Interviewer: The target is a VapC toxin family PIN domain ribonuclease from Archaea: MRFLDANIFIYAYYKPKRELTEEQKIMKERAKEIVRRINDGEEVITTVVHISEVCNILKRAMKLHDLQTFLIGLYSMDNVKIVDVSENLYFTAIGLMDEFKLDPNDCLAVLVMEKESINEIYTFDKGFDNVSWIKRLP

The starting binder is a nanobody, numbered sequentially along its chain: QVQLVESGGGLVRTGGSLRLSCAASGSISRYSLFKWYRQAPGLQREWIATITSNGRTLYASSVEGRFTGSRENEETVYLYLNNLEPEDTAVYYCEVVDPLPLPGYWGQGTQVTVSS

Predicted complex (target, then binder):
């Protein structure tokens, strides 16, 4: 099981107005491949906070109807585990920002990965390379 | 290719009930969700219910408490229309959608007419 970061869906679905660099095109294609594996039944874990992050970004890139269909569908997939986030868990994540040099949502991912004994994450955020036991994918 | 067929529409009196069916043929994902819509004459198509792959249901406020969706199997859903009012007169449509971004498929619709 791998942790699914929000930027996988963002790279897969967001269409910026400016032309993508060659590196960005590769990242988008890799994100689409990860999405295909999930749609084919690969087990992933994420949090309700990461889902909210996807929604806040993708609302600019798709009709609300299509975003709603995506979100409802994602909540229906038995291979996608969406973890609740309590006030206390998020407060703990905030407290780790300076230690990990990560934003609170990234620190939350680290905490959930540790609790679930997961060492692999789907993300393009190189900041996770600072956490020695985490393997960043791709 | 997926084809959808709605059925079960008809003429009923105010306060009556109907059961609509939506059957998909072809290959659909086990994660697909079914959506019900209706379109009254001269109005835009209105979402009314969603039935997910794991049996969760969502309803528009206009029909909540009166309409009930259920999933028979991966290819077939029902919509139970209870306590029907003349304002529920519409063509009812079913859509099946893959949650990870394939285009949805639509049926041709089934007419529901509620008389006073």
């Amino acid at each position: 099981m791998r942790f699914l970061d929000a930027n996988i869906f963002i790279y897969a679905y967001y269409k910026p107005k400016r032309e993508l660099t060659e590196e960005q095109k590769i990242m988008k294609e890799r994100a689409k491949e990860i999405v295909r594996r999930i749609n084919d039944g690969e087990e992933v874990i994420t949090t309700v906070v990461h889902i909210s992050e996807v929604c806040n970004i993708l609302k600019r890139a798709m009709k609300l109807h299509d975003l709603q269909t995506f979100l409802i569908g994602l909540y229906s997939m038995d291979n996608v585990k969406i973890v609740d986030v309590s006030e206390n868990l998020y407060f703990t994540a905030i407290g780790l920002m300076d230690e990990f040099k990560l934003d609170p949502n990234d620190c939350l991912a680290v905490l959930v990965m540790e609790k679930e004994s997961i060492n692999e994450i789907y993300t393009f955020d190189k900041g996770f390379d600072n956490v020695s036991w985490i393997k960043r994918l791709p | 290719q997926v084809q959808l067929v709605e059925s079960g529409g008809g003429l009923v009196r105010t306060g009556g009930s109907l059961r609509l069916s939506c059957a998909a043929s072809g290959s659909i994902s086990r994660y697909s969700l079914f959506k019900w819509y209706r379109q009254a004459p001269g109005l835009q198509r209105e979402w009314i219910a969603t039935i997910t792959s794991n049996g969760r249901t969502l309803y528009a406020s206009s029909v909540e408490g009166r309409f009930t969706g259920s999933r028979e199997n991966e290819e077939t859903v029902y919509l139970y229309l209870n306590n029907l009012e003349p304002e529920d007169t519409a063509v009812y449509y079913c859509e099946v959608v893959d949650p990870l971004p394939l285009p949805g498929y639509w049926g041709q619709g089934t007419q529901v007419t509620v008389s006073s």

Designer: All structures and binding effects here are computed rather than measured.

Interviewer: Does Asn54→Met, in the binder's CDR2, leave binding increased, decreased or unchanged?

Designer: Decreased, by prediction, so the starting design stays. Neither version can be placed reliably on the target, so no contacts explain the difference.

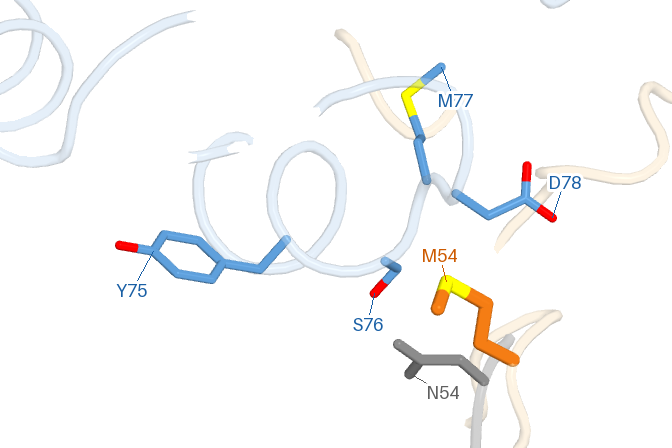
Asn54→Met near target Tyr75, Ser76, Met77 and Asp78, with the old side chain gray, the new one orange and target residues blue. Here and below, any dashes link polar atoms that lie close in one sampled model; the discussion ignores those that don't recur across predictions.

Interviewer: Take Tyr31→Trp, Leu58→Ala and Asp98→Asn, one in each CDR. Are they enhancing, neutral or detrimental?

Designer: Detrimental to predicted affinity, compared with the start. The binder's position remains uncertain, and the three effects cannot be separated.

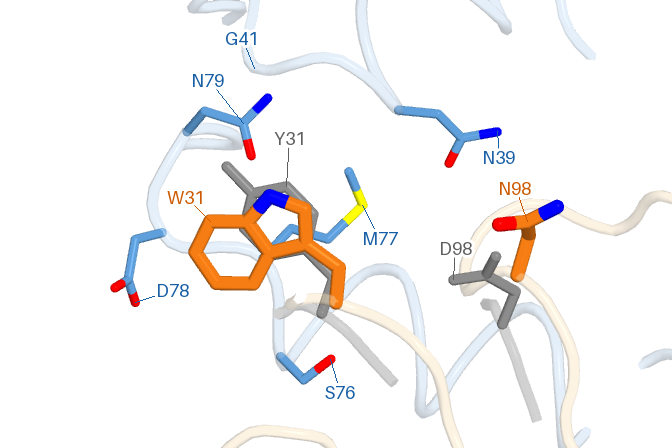
Tyr31→Trp and Asp98→Asn near target Asn39, Gly41, Met77 and Asn79.

Interviewer: Give me a call on Leu58→Val in CDR2 with Leu100→Pro in CDR3: keep, cut or indifferent?

Designer: Cut; modelled binding worsens. Both shorten a nonpolar side chain, and proline restricts the backbone, but there is no dependable structure to show whether either matters.

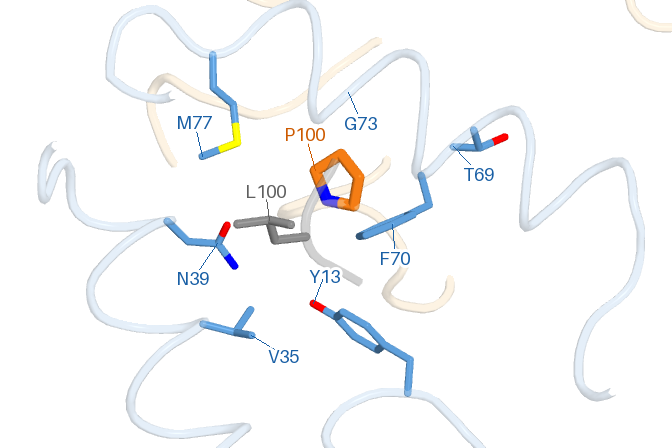
Leu100→Pro near target Tyr13, Val35, Phe70 and Met77.

Interviewer: Which direction does binding move with Leu33→Ile in CDR1 and Leu100→Met?

Designer: Downward, in the prediction. Both side chains stay hydrophobic while changing shape. The binder still has no settled placement, so the cause is unclear.

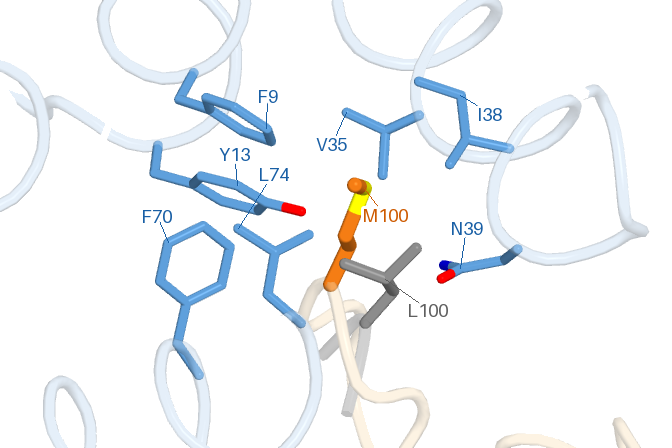
Leu100→Met near target Phe9, Tyr13, Ile38 and Phe70.

Interviewer: How would you classify the effect of Tyr31→Phe with Leu100→Arg?

Designer: Predicted binding is decreased, and the start remains the best design so far. One replacement removes a hydroxyl and the other adds a positive charge, with no trustworthy contacts to judge them by.

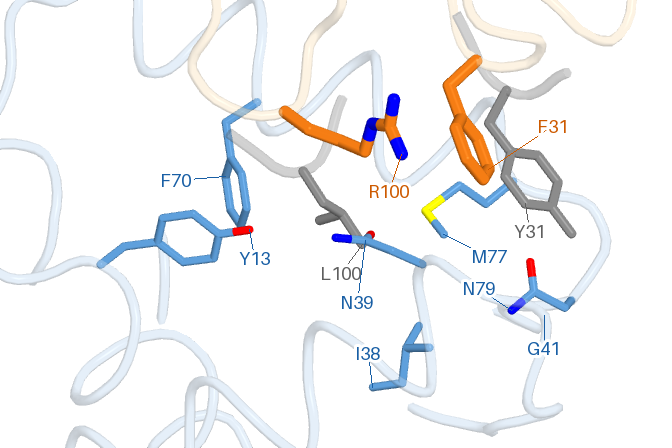
Leu100→Arg and Tyr31→Phe near target Tyr13, Asn39, Met77 and Asn79.

Interviewer: Is Lys35→His in CDR1 with Pro101→Trp in CDR3 enhancing, neutral or detrimental?

Designer: Enhancing for predicted affinity, and both carry forward. The previously uncertain binder now takes a defined position. Its His35 rests against target Thr69 and hydrogen-bonds to it, while its Trp101 lies against target Lys32, Val35 and Arg36. The two rings may anchor separate parts of the helical surface, though neither can take the credit alone.

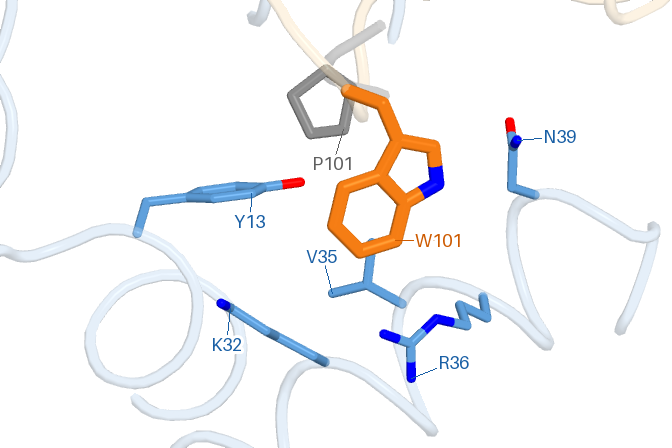
Pro101→Trp near target Lys32, Val35 and Arg36.

Interviewer: On that design, what is your call on Tyr31→Leu?

Designer: Cut; binding is expected to worsen. Binder Tyr31 sits against target Asn39, Gly41, Met77 and Asn79, and hydrogen-bonds to Asn79. With leucine, the placement becomes uncertain again. These mostly loop residues plausibly suit a broad ring with a polar tip, and leucine offers neither.

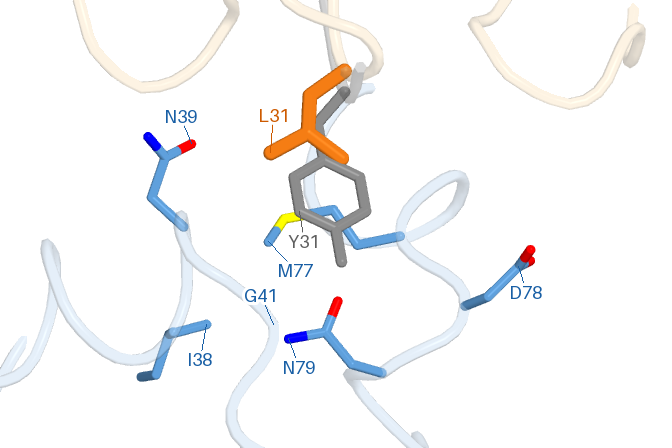
Tyr31→Leu near target Asn39, Gly41, Met77 and Asn79.

Interviewer: Which way does binding go with Leu33→Ile, Pro99→Ala and Leu102→Val?

Designer: Downward, as modelled. Beforehand, binder Leu33, Pro99 and Leu102 touch target Thr69, Gly73 and Asp66, respectively, along one helix. Afterward there is no reliable arrangement. Altered branching or a looser CDR3 might spoil that fit.

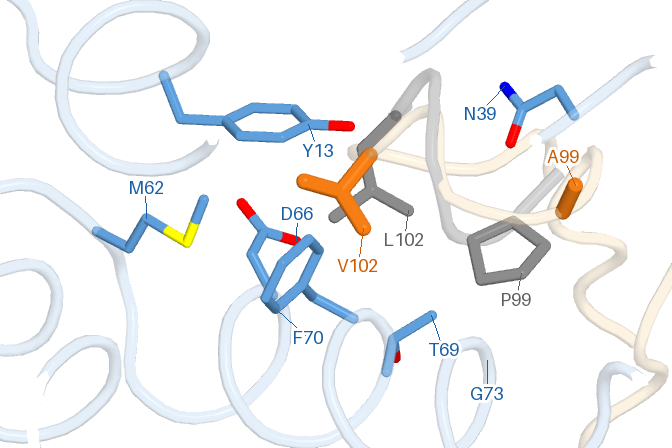
Leu102→Val and Pro99→Ala near target Asp66, Thr69, Phe70 and Gly73.

Interviewer: With Asp98→Asn alone, is binding increased, decreased or unchanged?

Designer: Greatly increased in the prediction, making this the best design so far. Both residues hydrogen-bond to target Asn39, and binder Thr52 loses its contact with target Ser76, so the contacts do not explain the gain. Perhaps a neutral amide is easier to bury here than a charged carboxylate. This same replacement belongs to an earlier losing trio, so a group's result need not apply to each member.

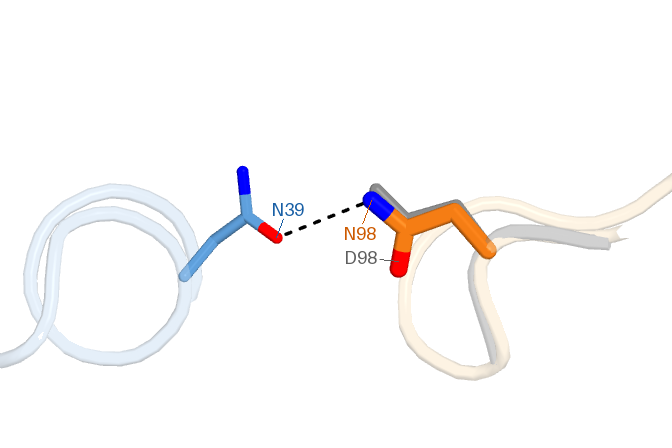
Asp98→Asn beside target Asn39.

Interviewer: How do His35→Asn, Leu58→Gly and Leu102→Gln together affect affinity?

Designer: They are predicted to be strongly detrimental. Binder His35 contacts target His65 and Thr69, hydrogen-bonding to the latter, whereas asparagine only grazes them. Glycine gives up binder Leu58's packing against target Ile72. At binder position 102, packing against target Asp66 becomes a hydrogen bond to its backbone, which apparently cannot make up for the lost contact.

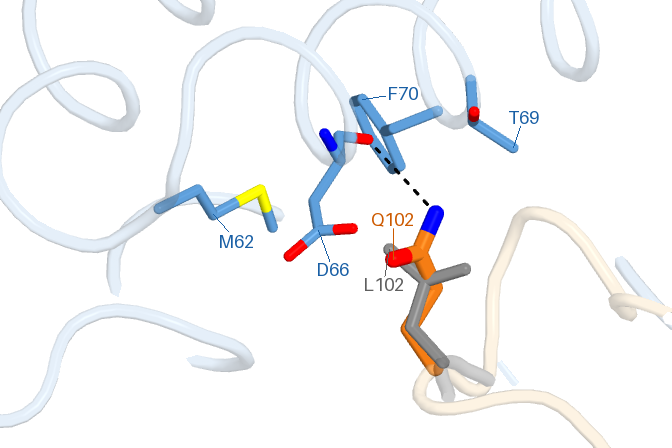
Leu102→Gln near target Met62, Asp66, Thr69 and Phe70.

Interviewer: Keep, cut or indifferent for Ser29→His in CDR1 with Asn54→Thr?

Designer: Cut; computed binding worsens. Binder Ser29 hardly reaches target Asn39, while histidine nestles against it and adds hydrogen bonding, including to its backbone. However, threonine only brushes target Ser76, where binder Asn54 packs, and binder Trp101 loses target Lys32. Those losses may outweigh the new bonds.

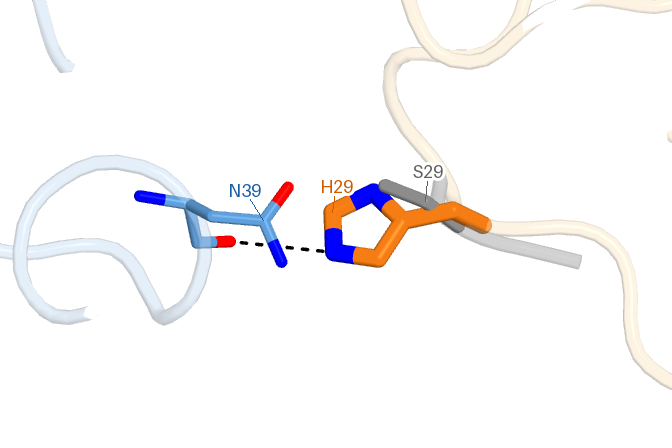
Ser29→His beside target Asn39.

Interviewer: Where does Gly104→Ser, in CDR3, move binding?

Designer: Downward, by prediction. Neither residue keeps contact with the target. Elsewhere, binder Thr52 and Leu102 gain contacts with target Ser76 and Met62, respectively, which leaves the decline unexplained. Glycine may permit a loop shape that serine disfavors.

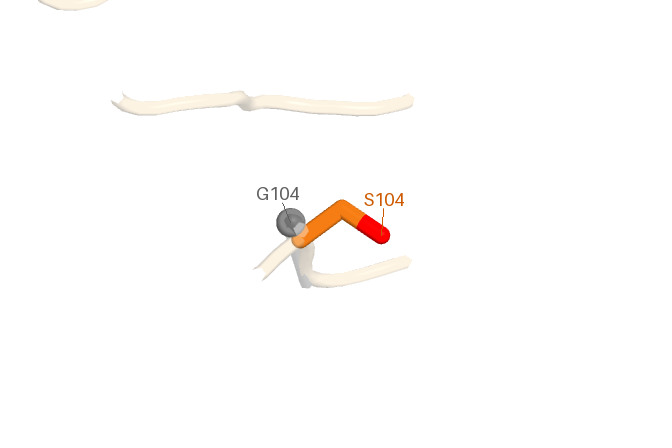
Gly104→Ser, with no target residue close enough to be drawn.

Interviewer: Classify binding after Leu58→Phe with Leu100→Ile.

Designer: Decreased, as computed. Binder position 58 meets target Ile72 either way. Binder Leu100 fits against target Val35, Ile38, Asn39, Phe70 and Met77, while its backbone hydrogen-bonds to target Tyr13. Isoleucine keeps that bond but loses Ile38 and Phe70. Branching nearer the backbone may fill this largely hydrophobic pocket less well, although the phenylalanine could also contribute.

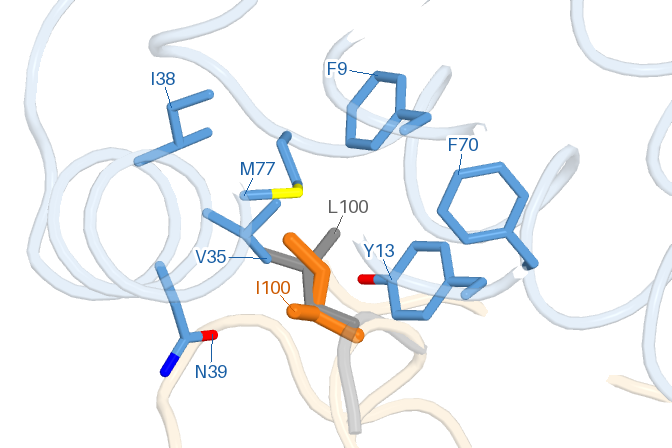
Leu100→Ile near target Tyr13, Val35, Ile38, Phe70 and Met77.

Interviewer: Are Arg30→Tyr, Tyr31→Leu and Leu100→Val enhancing, neutral or detrimental?

Designer: Strongly detrimental to modelled affinity, and the binder's position is no longer clear. This design removes binder Arg30's salt bridge to target Asp78, the tyrosine that bonds to target Asn79, and part of the side chain filling the pocket. Any of these could matter.

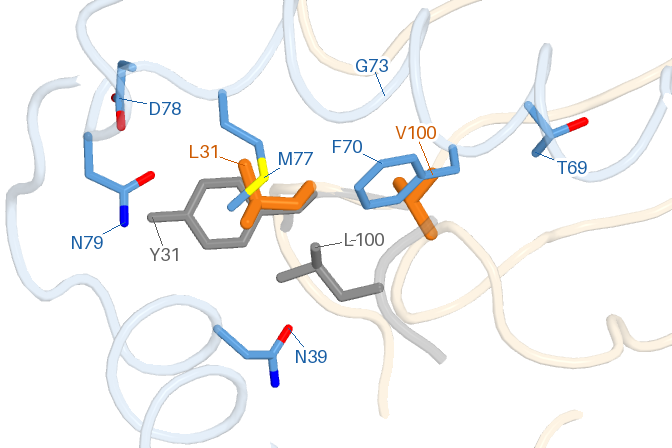
Leu100→Val and Tyr31→Leu, laid onto the earlier design's pose, near target Asn39, Phe70, Met77 and Asn79.

Interviewer: What is your call on Ser29→Arg, Pro99→Gly and Leu100→Asn?

Designer: Cut; predicted binding worsens sharply, with no dependable placement. Binder Ser29 has little contact to lose, but Pro99 rests on target Gly73 and binder Leu100 occupies the pocket. A more flexible loop carrying a polar amide into nonpolar surroundings is a plausible cause.

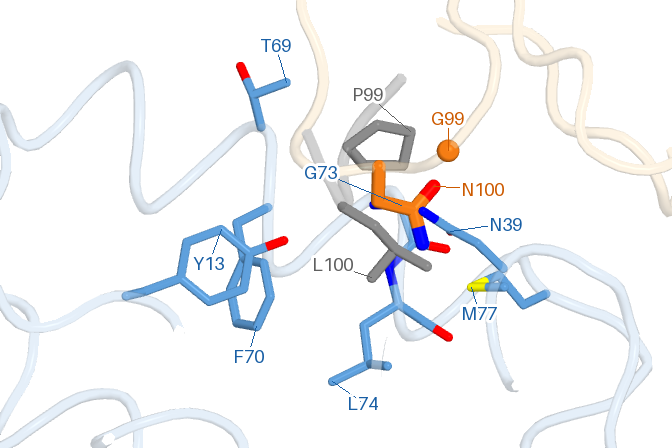
Leu100→Asn and Pro99→Gly near target Tyr13, Phe70, Gly73 and Met77.

Interviewer: Which direction does binding take with His35→Lys, restoring the starting residue?

Designer: Downward, in the prediction. Lysine retains the packing and hydrogen bond with target Thr69 and adds a bond to target His65. Around it, binder Trp47 loses contact with that histidine, binder Leu33 shifts from target Thr69 to Gly73, and binder Leu102 picks up target Thr69. This isolates a preference for histidine, possibly because its compact ring lets its neighbors fit better.

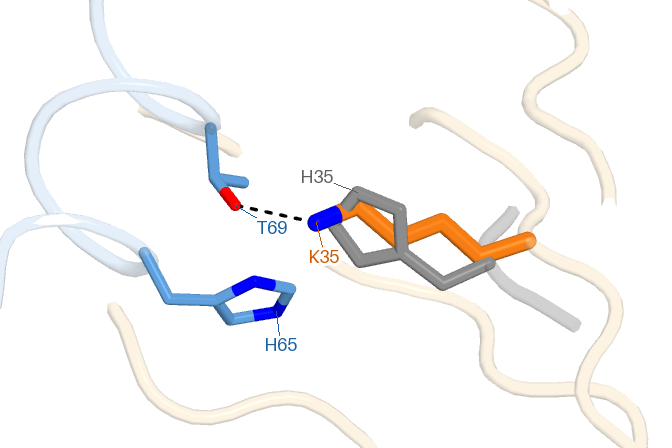
His35→Lys near target His65 and Thr69.

Interviewer: Does Asn54→Ser leave binding increased, decreased or unchanged?

Designer: Greatly decreased, as modelled. Binder Asn54 leans on target Ser76, and with serine the whole placement becomes doubtful. That contact hardly explains so large an effect, though asparagine might also support the shape of CDR2.

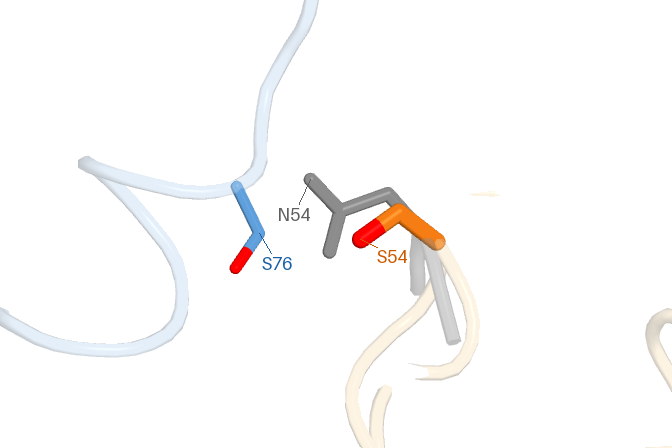
Asn54→Ser, laid onto the earlier design's pose, beside target Ser76.

Interviewer: How would you classify Leu58→Tyr, Trp101→Met and Leu102→Phe together?

Designer: Enhancing for predicted affinity, so all three are kept. Binder Tyr58 preserves leucine's contact with target Ile72. Binder Met101 keeps target Arg36 and exchanges Lys32 and Val35 for Asn39. Where binder Leu102 meets only target Asp66, phenylalanine also reaches Thr69 and Phe70. Its broader ring may cover that helix better, but no design isolates it.

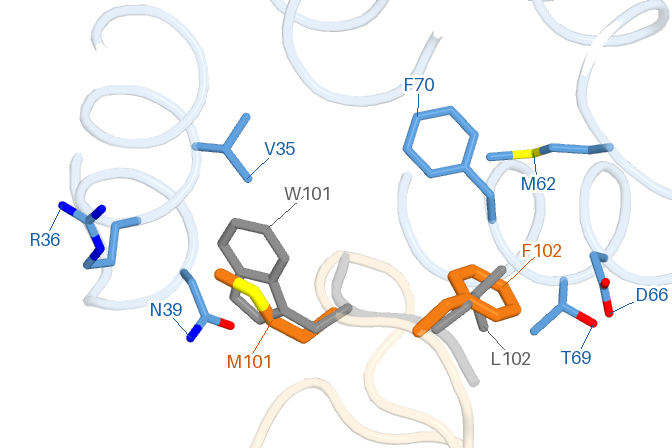
Trp101→Met and Leu102→Phe near target Arg36, Asn39, Asp66, Thr69 and Phe70.

Interviewer: Which design is best overall?

Designer: That one, with a confidently modelled interface and far better predicted binding than the start. It carries Lys35→His, Leu58→Tyr, Asp98→Asn, Pro101→Met and Leu102→Phe: QVQLVESGGGLVRTGGSLRLSCAASGSISRYSLFHWYRQAPGLQREWIATITSNGRTYYASSVEGRFTGSRENEETVYLYLNNLEPEDTAVYYCEVVNPLMFPGYWGQGTQVTVSS

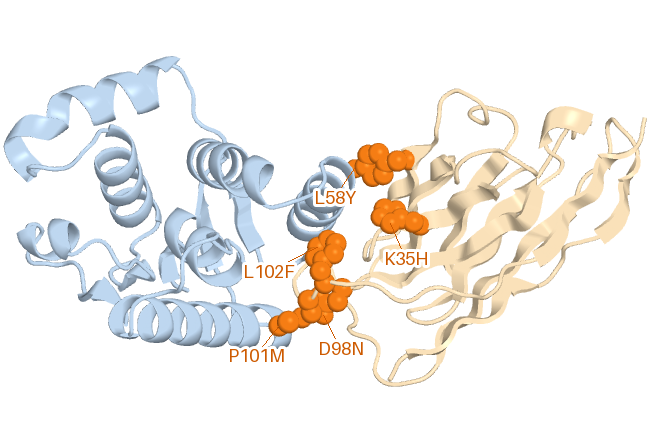
The whole final complex, with the target pale blue, the binder pale orange and side chains that differ from the start as orange spheres.

Interviewer: What does this target want from a binder?

Designer: The predictions favor a mostly hydrophobic CDR3 against the target's helices. That means leucine at binder position 100 for the pocket around target Ile38 and Phe70, proline at 99 over target Gly73, and neutral asparagine at 98 bonding to target Asn39. Binder Met101 and Phe102, with Tyr58 in CDR2, are favored as a set.

Around that center, they favor specific polar partners: binder His35 for target Thr69, Tyr31 for Asn79, and Asn54 for Ser76, each supported by a single replacement. The final model also pairs binder Arg30 with target Asp78, and binder framework residues Tyr37 and Trp47 with target His65.

They disfavor restoring the charged residues at binder positions 35 and 98, swapping Tyr31's ring for leucine, shortening Asn54, or putting serine in place of Gly104. Every design replacing Leu100 or Pro99 also fares worse, though always alongside other replacements. Avoid giving up close packing for an extra hydrogen bond, since designs making that trade here are predicted to bind less well.